Interviewer: A lone methionine sits among the leucines and charged side chains of this helical site on V-type ATP synthase subunit E from Desulfuromonas. The target sequence is: MEALRRQGEEKTRAVREQAEAEEQKARGEALERLDRLEAEFRERRGRALDEQSGALLGEAAAKMRRVRLEAEHALAERLWSLARDALPRLRGDGYPAAFAGLVGELHPLEWQTVRVNPADRDLAAGHFPGAEIGTDPGIVGGLEAVAPGGKVRVCSTWEKRLERAWDELLPGLFREIRRELEDDDAAAKS

The starting minibinder is: SDFDFDFDLSDYDIYEVDDDDEDYEILDRVLVLIDGRYYTLMLVETDDGDFEVYLRRVRNPRLIRRIKRIYLRRFHRAIFGPPFDFSGLDDDD

Folding the sequences together gives this model.
């Protein structure tokens, strides 16, 4: 009777000790899972904050980009209009030298036909003595020239030169202006 | 003649700022002309971490003269080539 009862008590104690060990292991594993979950939440929250900041920047940058494109377009249209309207005033005392410069850019061909402003007929005749000089009041300054046979044509009118240069002029101009604004801000900080 | 470069900002909801105490970092800049006055349009990051578009008056007359000189030089070269002076395309009064 006593041996059987003692054996029963030893079994009960062994089962309890094993259950306590398994509970302690399970608790340790649960704490480890909680630590991983907390780290995962912390990282996910950090990513969400970075995404929100990126979205806010993206919205403001899109607004700035639209305004910048419209500002540059409006400025370009205004500059074009002002440049076109200012061309006649460039016909001052320096015009004969400017005309000669345009002639000097031409290939050394015997030009057959030259078209210029009516006021430039004599000036052109001086530079092209063997050519037929035509006039066109639509040419504010400069010239058009055609070689014998009509295969080589050159348009070196002020209007055409402005048109050809326009796409290269503006991006460089806007970039240089932005750089001056940056440099002015940097100087003010020092 | 007058060479005013106009840009109408009435269609935009933009904060105008002076040289104030508010800390911000300028991320991008554009020169604009409104009613004969030069402004810097700016994309900024505020000290609160927000992003805004600000408008600030350009008051430095040396900067404005330098910008006008850059324009006239580039325009002159585009039409005439390097050696010619075309002072007939003047800046505004």
């Amino acid at each position: 009777m006593e041996a059987l009862r003692r054996q029963g008590e030893e079994k009960t104690r062994a089962v309890r000790e094993q259950a306590e060990a398994e509970e302690q292991k399970a608790r340790g594993e649960a704490l480890e899972r909680l630590d991983r979950l907390e780290a995962e939440f912390r990282e996910r929250r950090g990513r969400a904050l970075d995404e929100q900041s990126g979205a806010l920047l993206g919205e403001a940058a899109a607004k700035m980009r639209r305004v910048r494109l419209e500002a540059e377009h409006a400025l370009a249209e205004r500059l074009w209009s002002l440049a076109r309207d200012a061309l006649p005033r460039l016909r001052g005392d320096g015009y004969p030298a400017a005309f000669a410069g345009l002639v000097g850019e031409l290939h050394p061909l015997e030009w057959q036909t030259v078209r210029v402003n009516p006021a430039d007929r004599d000036l052109a005749a001086g530079h092209f003595p063997g050519a037929e000089i035509g006039t066109d009041p639509g040419i504010v300054g400069g010239l058009e020239a055609v070689a014998p046979g009509g295969k080589v044509r050159v348009c070196s009118t002020w209007e055409k030169r402005l048109e050809r240069a326009w796409d290269e002029l503006l991006p460089g101009l806007f970039r240089e202006i932005r750089r001056e604004l940056e440099d002015d801000d940097a100087a003010a900080k020092s | 003649s007058d060479f005013d470069f106009d840009f109408d900002l009435s269609d935009y909801d933009i904060y105008e700022v002076d040289d104030d105490d508010e800390d911000y970092e300028i991320l991008d800049r554009v020169l604009v002309l409104i009613d004969g006055r030069y402004y810097t349009l700016m994309l900024v990051e505020t000290d609160d971490g927000d992003f805004e578009v600000y408008l600030r008056r350009v008051r430095n007359p040396r900067l404005i003269r330098r910008i006008k000189r850059i324009y006239l030089r580039r325009f002159h070269r585009a039409i005439f080539g390097p050696p010619f002076d075309f002072s007939g395309l003047d800046d505004d009064d």

Designer: Every structure and binding effect here is a computer prediction, with nothing measured. Each trial is compared with the reference, the best design so far.

Interviewer: Take Y12E/L31F/R66P. Binder loop residue Y12 touches target V67 and hydrogen-bonds to E70, strand residue L31 meets I177 and L181, and helix residue R66 pairs with E180. Might this variant bind more poorly?

Designer: Yes, poorer binding is expected. E12 pairs with the target's own R66 but lies near the like-charged E70, and F31 shifts to target L181 and E182. Proline gives up a salt bridge and may strain the helix, though no single mutation can be blamed.

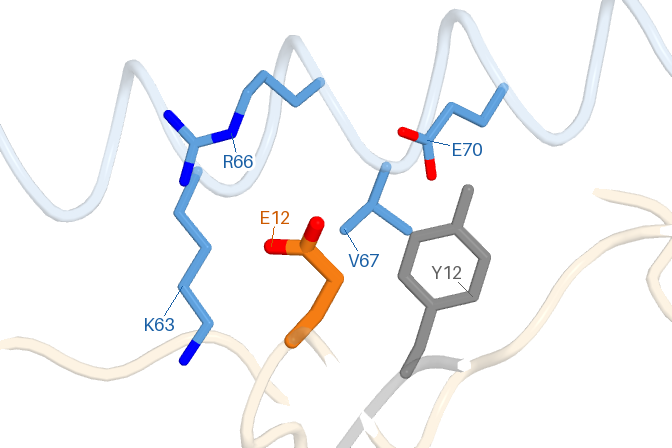
Y12E near target K63, R66, V67 and E70, with the old side chain gray, the new one orange and target residues blue. These views use one predicted model apiece and draw its polar contacts as dashes; a bond that most other predictions lack is treated as absent in the text.

Interviewer: The binder's first helix rests Y71 against target L79 and L173. Does Y71F improve complementarity?

Designer: Yes, predicted binding improves, and this becomes the reference. F71 keeps both leucines and adds target W166. Such greasy surroundings probably favor a ring without a polar hydroxyl.

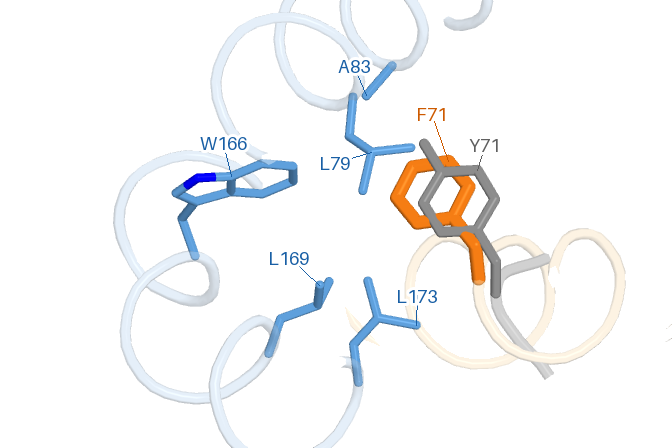
Y71F with target L79, W166 and L173.

Interviewer: I'm deciding whether to order L33R, at a strand position touching target R78. Better or worse?

Designer: Neither; the prediction is about the same. R33 has no lasting target contact, so the leucine's contribution seems modest.

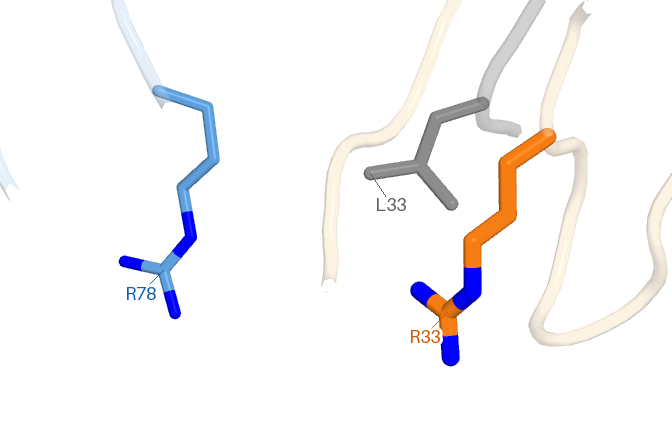
L33R beside target R78.

Interviewer: Consider Y12F/R29A/V30I. Y12 now touches target K63. On the first strand, R29 forms salt bridges with target E182 and D185, and V30 meets M64, R68 and E72. Should binding weaken?

Designer: Yes, much poorer binding is expected. F12 moves to target R66 and V67, I30 keeps only R68, and A29 merely grazes the target. Losing the arginine's charge pairing is a plausible cause, but it isn't isolated.

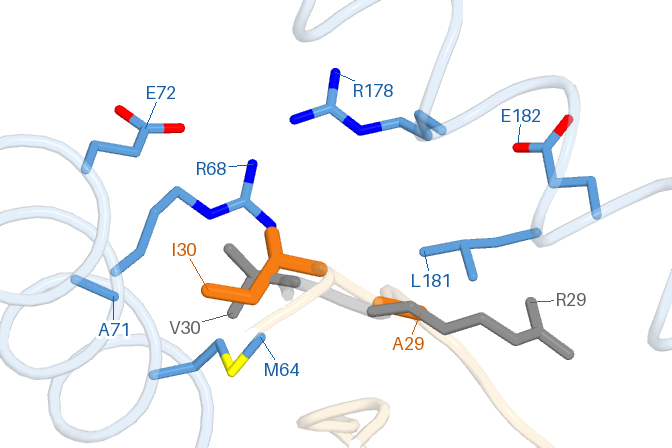
R29A/V30I with target M64, R68, E72 and E182.

Interviewer: Binder helix residue L63 lies against target E180 and D184. Does L63Y improve the fit?

Designer: No, predicted binding worsens sharply. Y63 touches target E180 and L181 and hydrogen-bonds to the I177 backbone, but the binder's N60 loses target D184 and its R73 loses E176. The bulky ring probably unsettles its neighbors.

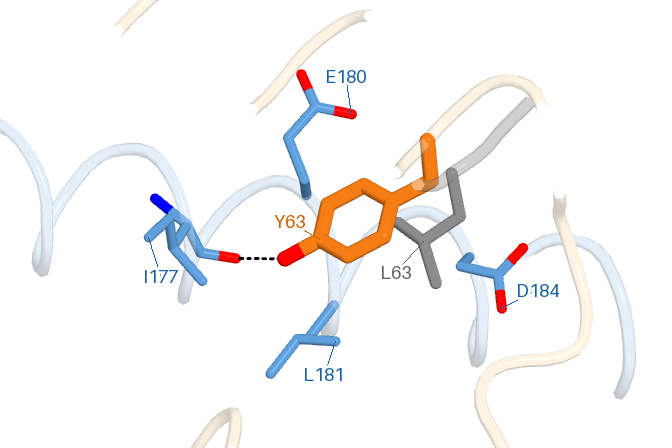
L63Y among target I177, E180, L181 and D184.

Interviewer: In F7L/Y12T/L33F, the old side chains touch target E70, K63 and R78 respectively. Would I be ordering a better or worse binder?

Designer: Neither, by prediction. L7 meets target V67, T12 loses touch, and F33 stays on R78. The loop appears fairly forgiving.

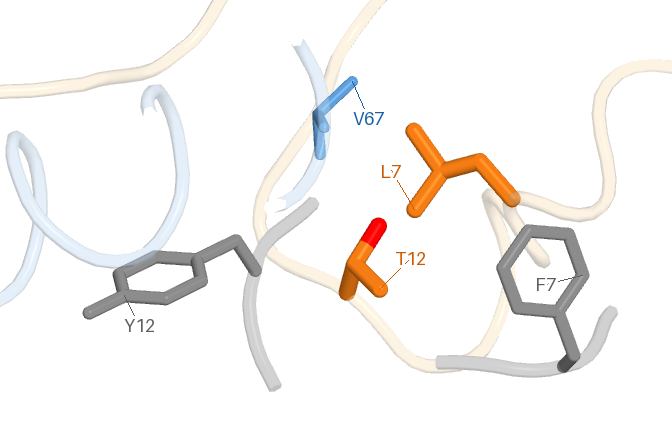
Y12T/F7L near target V67, with the old binder overlaid on the new pose.

Interviewer: What about V30A/L33F/V58I? V30 touches target M64, R68 and E72, L33 touches R78, and loop residue V58 has no regular partner. Might binding suffer?

Designer: No, it should bind better, and all three mutations enter the reference. A30 keeps target R68, F33 keeps R78, and I58 brushes L181. Binder L31 gains target L75 and binder R66 gains D184, while some other salt bridges lapse. A smaller residue at 30 may let the strand settle differently, but the credit belongs to the set.

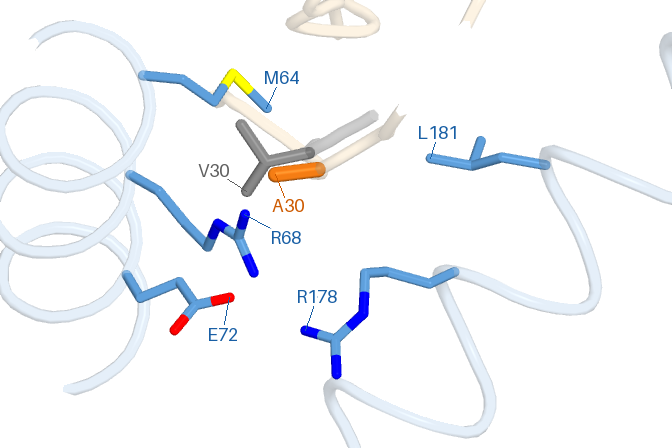
V30A with target M64, R68 and E72.

Interviewer: F3, in the binder's opening loop, leans on target E77 and R78. Does F3W improve complementarity?

Designer: No, modelled binding is essentially unchanged. W3 finds no stable partner, suggesting this contact matters little.

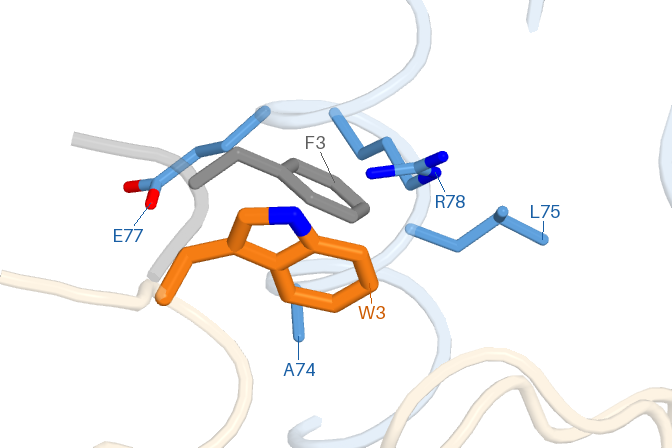
F3W near target E77 and R78.

Interviewer: Suppose I order I14S/E22D/F71I. Loop residue I14 touches target V67, E22 has no steady contact, and F71 meets L79, W166 and L173. Better or worse?

Designer: Worse; predicted binding drops. Neither S14 nor D22 engages the target, and I71 trades W166 for I177. Binder Y12 also loses target V67 and E70. Reduced nonpolar packing at either patch could be responsible.

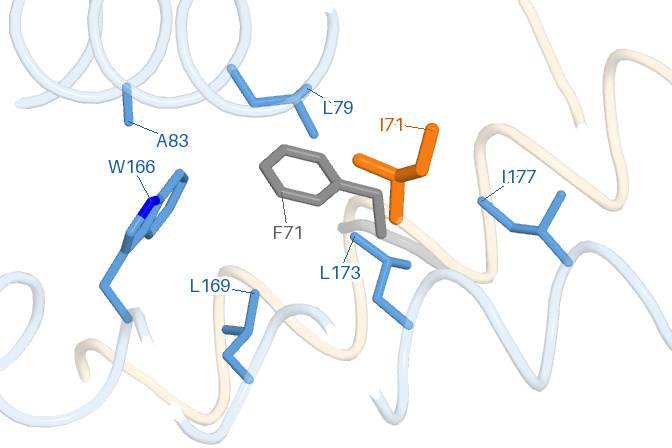
F71I with target L79, W166, L173 and I177.

Interviewer: L41I/L43Y/F51M alters the second and third strands. L41 covers target M64 and V67, L43 covers A60, A61 and M64, and F51 covers L56 and L57. Is poorer binding expected?

Designer: No, it should be similar. I41 retains only target V67, Y43 only M64, and M51 disengages. The thinner contacts don't explain this tolerance.

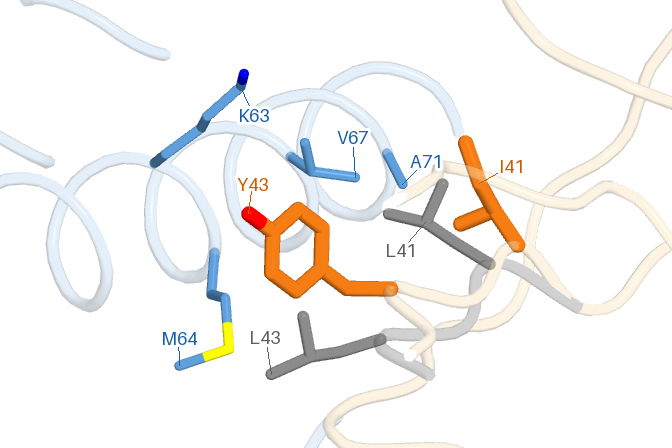
L43Y/L41I near target M64 and V67, with the old binder overlaid on the new pose.

Interviewer: The binder's terminal S1 has no sustained target contact. Does S1I help the fit?

Designer: No, computed binding stays about level. I1 is equally unengaged, so its greasy surface likely has nothing to bury against.

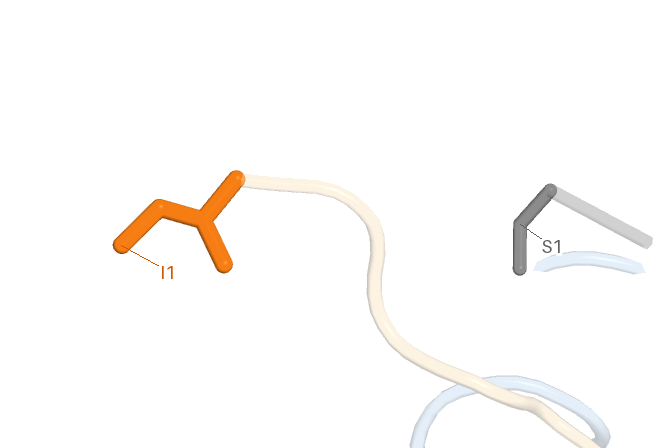
S1I, with the old binder overlaid on the new pose and no target residue close enough to draw.

Interviewer: In Y12F/L63Y/P82T, Y12 starts on target V67 and E70, L63 on E180 and D184, and loop residue P82 has no fixed partner. Better or worse to order?

Designer: Far worse, by prediction. F12 loses the E70 hydrogen bond and touches target K63, R66 and V67, while T82 stays unengaged. Y63 reaches target L181, and binder N60 again loses D184. Since L63Y alone is predicted to hurt badly, it is the leading suspect.

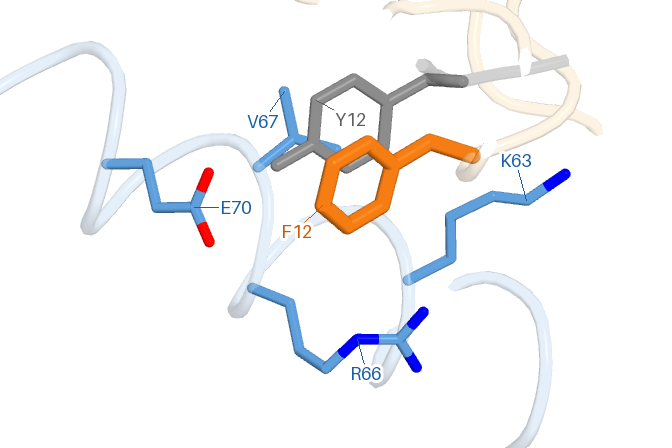
Y12F with target K63, R66, V67 and E70.

Interviewer: Take A30L/R56Y/A78D. A30 touches target R68, strand residue R56 pairs with D185, and helix residue A78 skims R161 and A165. Might this bind more poorly?

Designer: Yes, a large drop is expected. L30 adds target E72, Y56 loses the salt bridge, and D78 puts a charge against nonpolar L169. Binder I79 also leaves target L87 and L90. Both lost charge pairing and disturbed packing may contribute.

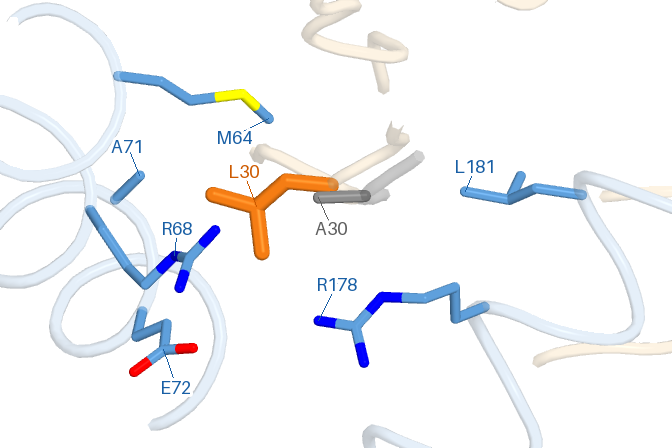
A30L with target M64, R68 and E72.

Interviewer: L31 meets target L75 and I177, F51 meets L56 and L57, and binder R66 pairs with E180 and D184. Does L31M/F51V/R66H improve complementarity?

Designer: No, predicted binding worsens. M31 keeps its partners, and V51 touches target L57 and A60. H66 hydrogen-bonds to E180 but forms no salt bridges. A shorter, mostly neutral histidine may suit that acidic patch less well, though it isn't tested alone.

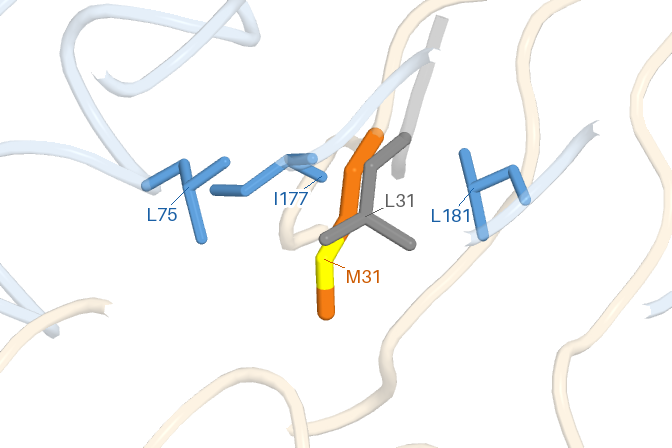
L31M with target L75, I177 and L181.

Interviewer: I'm weighing Y12L/E22Q/F33W. Y12 contacts target V67 and E70, E22 nothing consistently, and F33 contacts R78. Better or worse?

Designer: About the same, as modelled. L12 moves to target K63, Q22 stays free, and W33 remains on R78. The tyrosine's hydrogen bond looks dispensable.

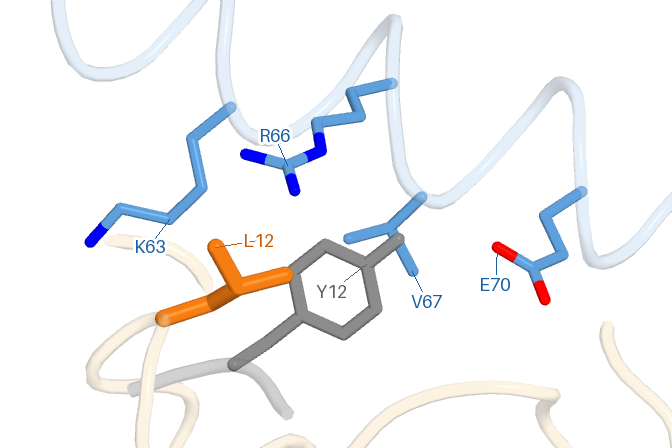
Y12L with target K63, R66, V67 and E70.

Interviewer: F3Y changes the ring touching target E77 and R78. Would you expect weaker binding?

Designer: No, it should be similar. Like tryptophan, Y3 makes no lasting contact, again suggesting a peripheral position.

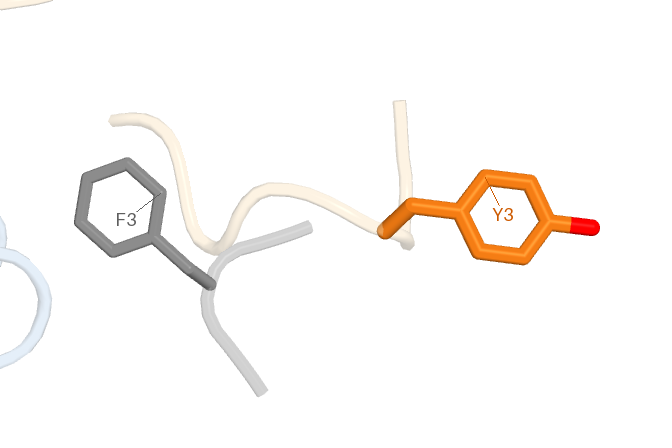
F3Y, with the old binder overlaid on the new pose and no target residue near enough to show.

Interviewer: I14 touches target V67, F51 touches L56 and L57, and helix residue F80 sits against L90, A98 and W158. Does I14F/F51L/F80M fit better?

Designer: No, computed binding worsens. F14 adds target K63, L51 only grazes L57 and A60, and M80 loses L90. Methionine may fill that hydrophobic patch less well than a ring, but the three effects can't be separated.

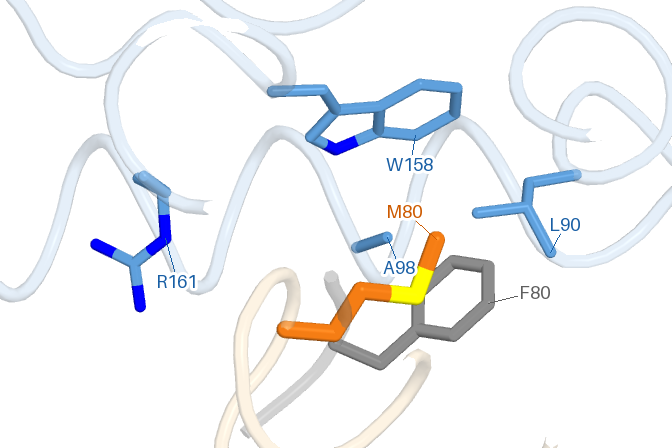
F80M with target L90, A98, W158 and R161.

Interviewer: Which design comes out best?

Designer: The one carrying V30A/L33F/V58I/Y71F. It is predicted to bind far better than the start, with a confidently modelled interface. Its sequence is: SDFDFDFDLSDYDIYEVDDDDEDYEILDRALVFIDGRYYTLMLVETDDGDFEVYLRRIRNPRLIRRIKRIFLRRFHRAIFGPPFDFSGLDDDD

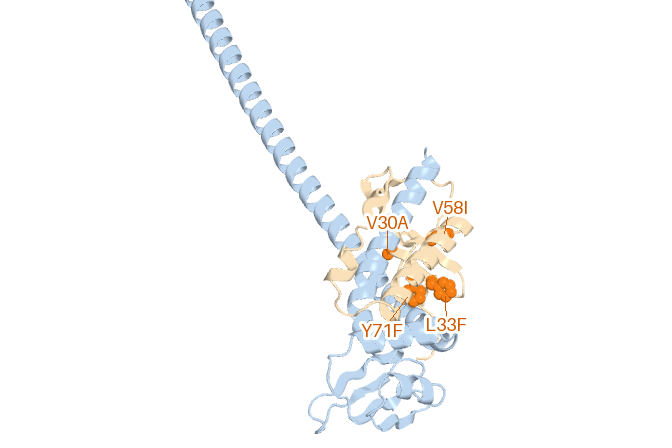
The final complex, with the target pale blue, the binder pale orange and the changed side chains as orange spheres.

Interviewer: So what does this target want from a binder?

Designer: The predictions favor a hydrophobic helix face, with binder F71 against target L79, W166 and L173, and binder F75, I79 and F80 around L90, W158 and L162. Phenylalanine beats tyrosine at 71. On the strands, the best design has a small residue at 30 and nonpolar ones facing target M64, V67 and L75.

They also favor keeping binder arginines 29, 56 and 66 opposite the target's acidic stretch from E180 to D185, although those are only ever changed alongside other mutations. Binder positions 1, 3, 12 and 33 appear tolerant. The clearest thing to avoid is tyrosine in place of L63, with weaker evidence against a charge at 78 or giving up the rings at 71 and 80.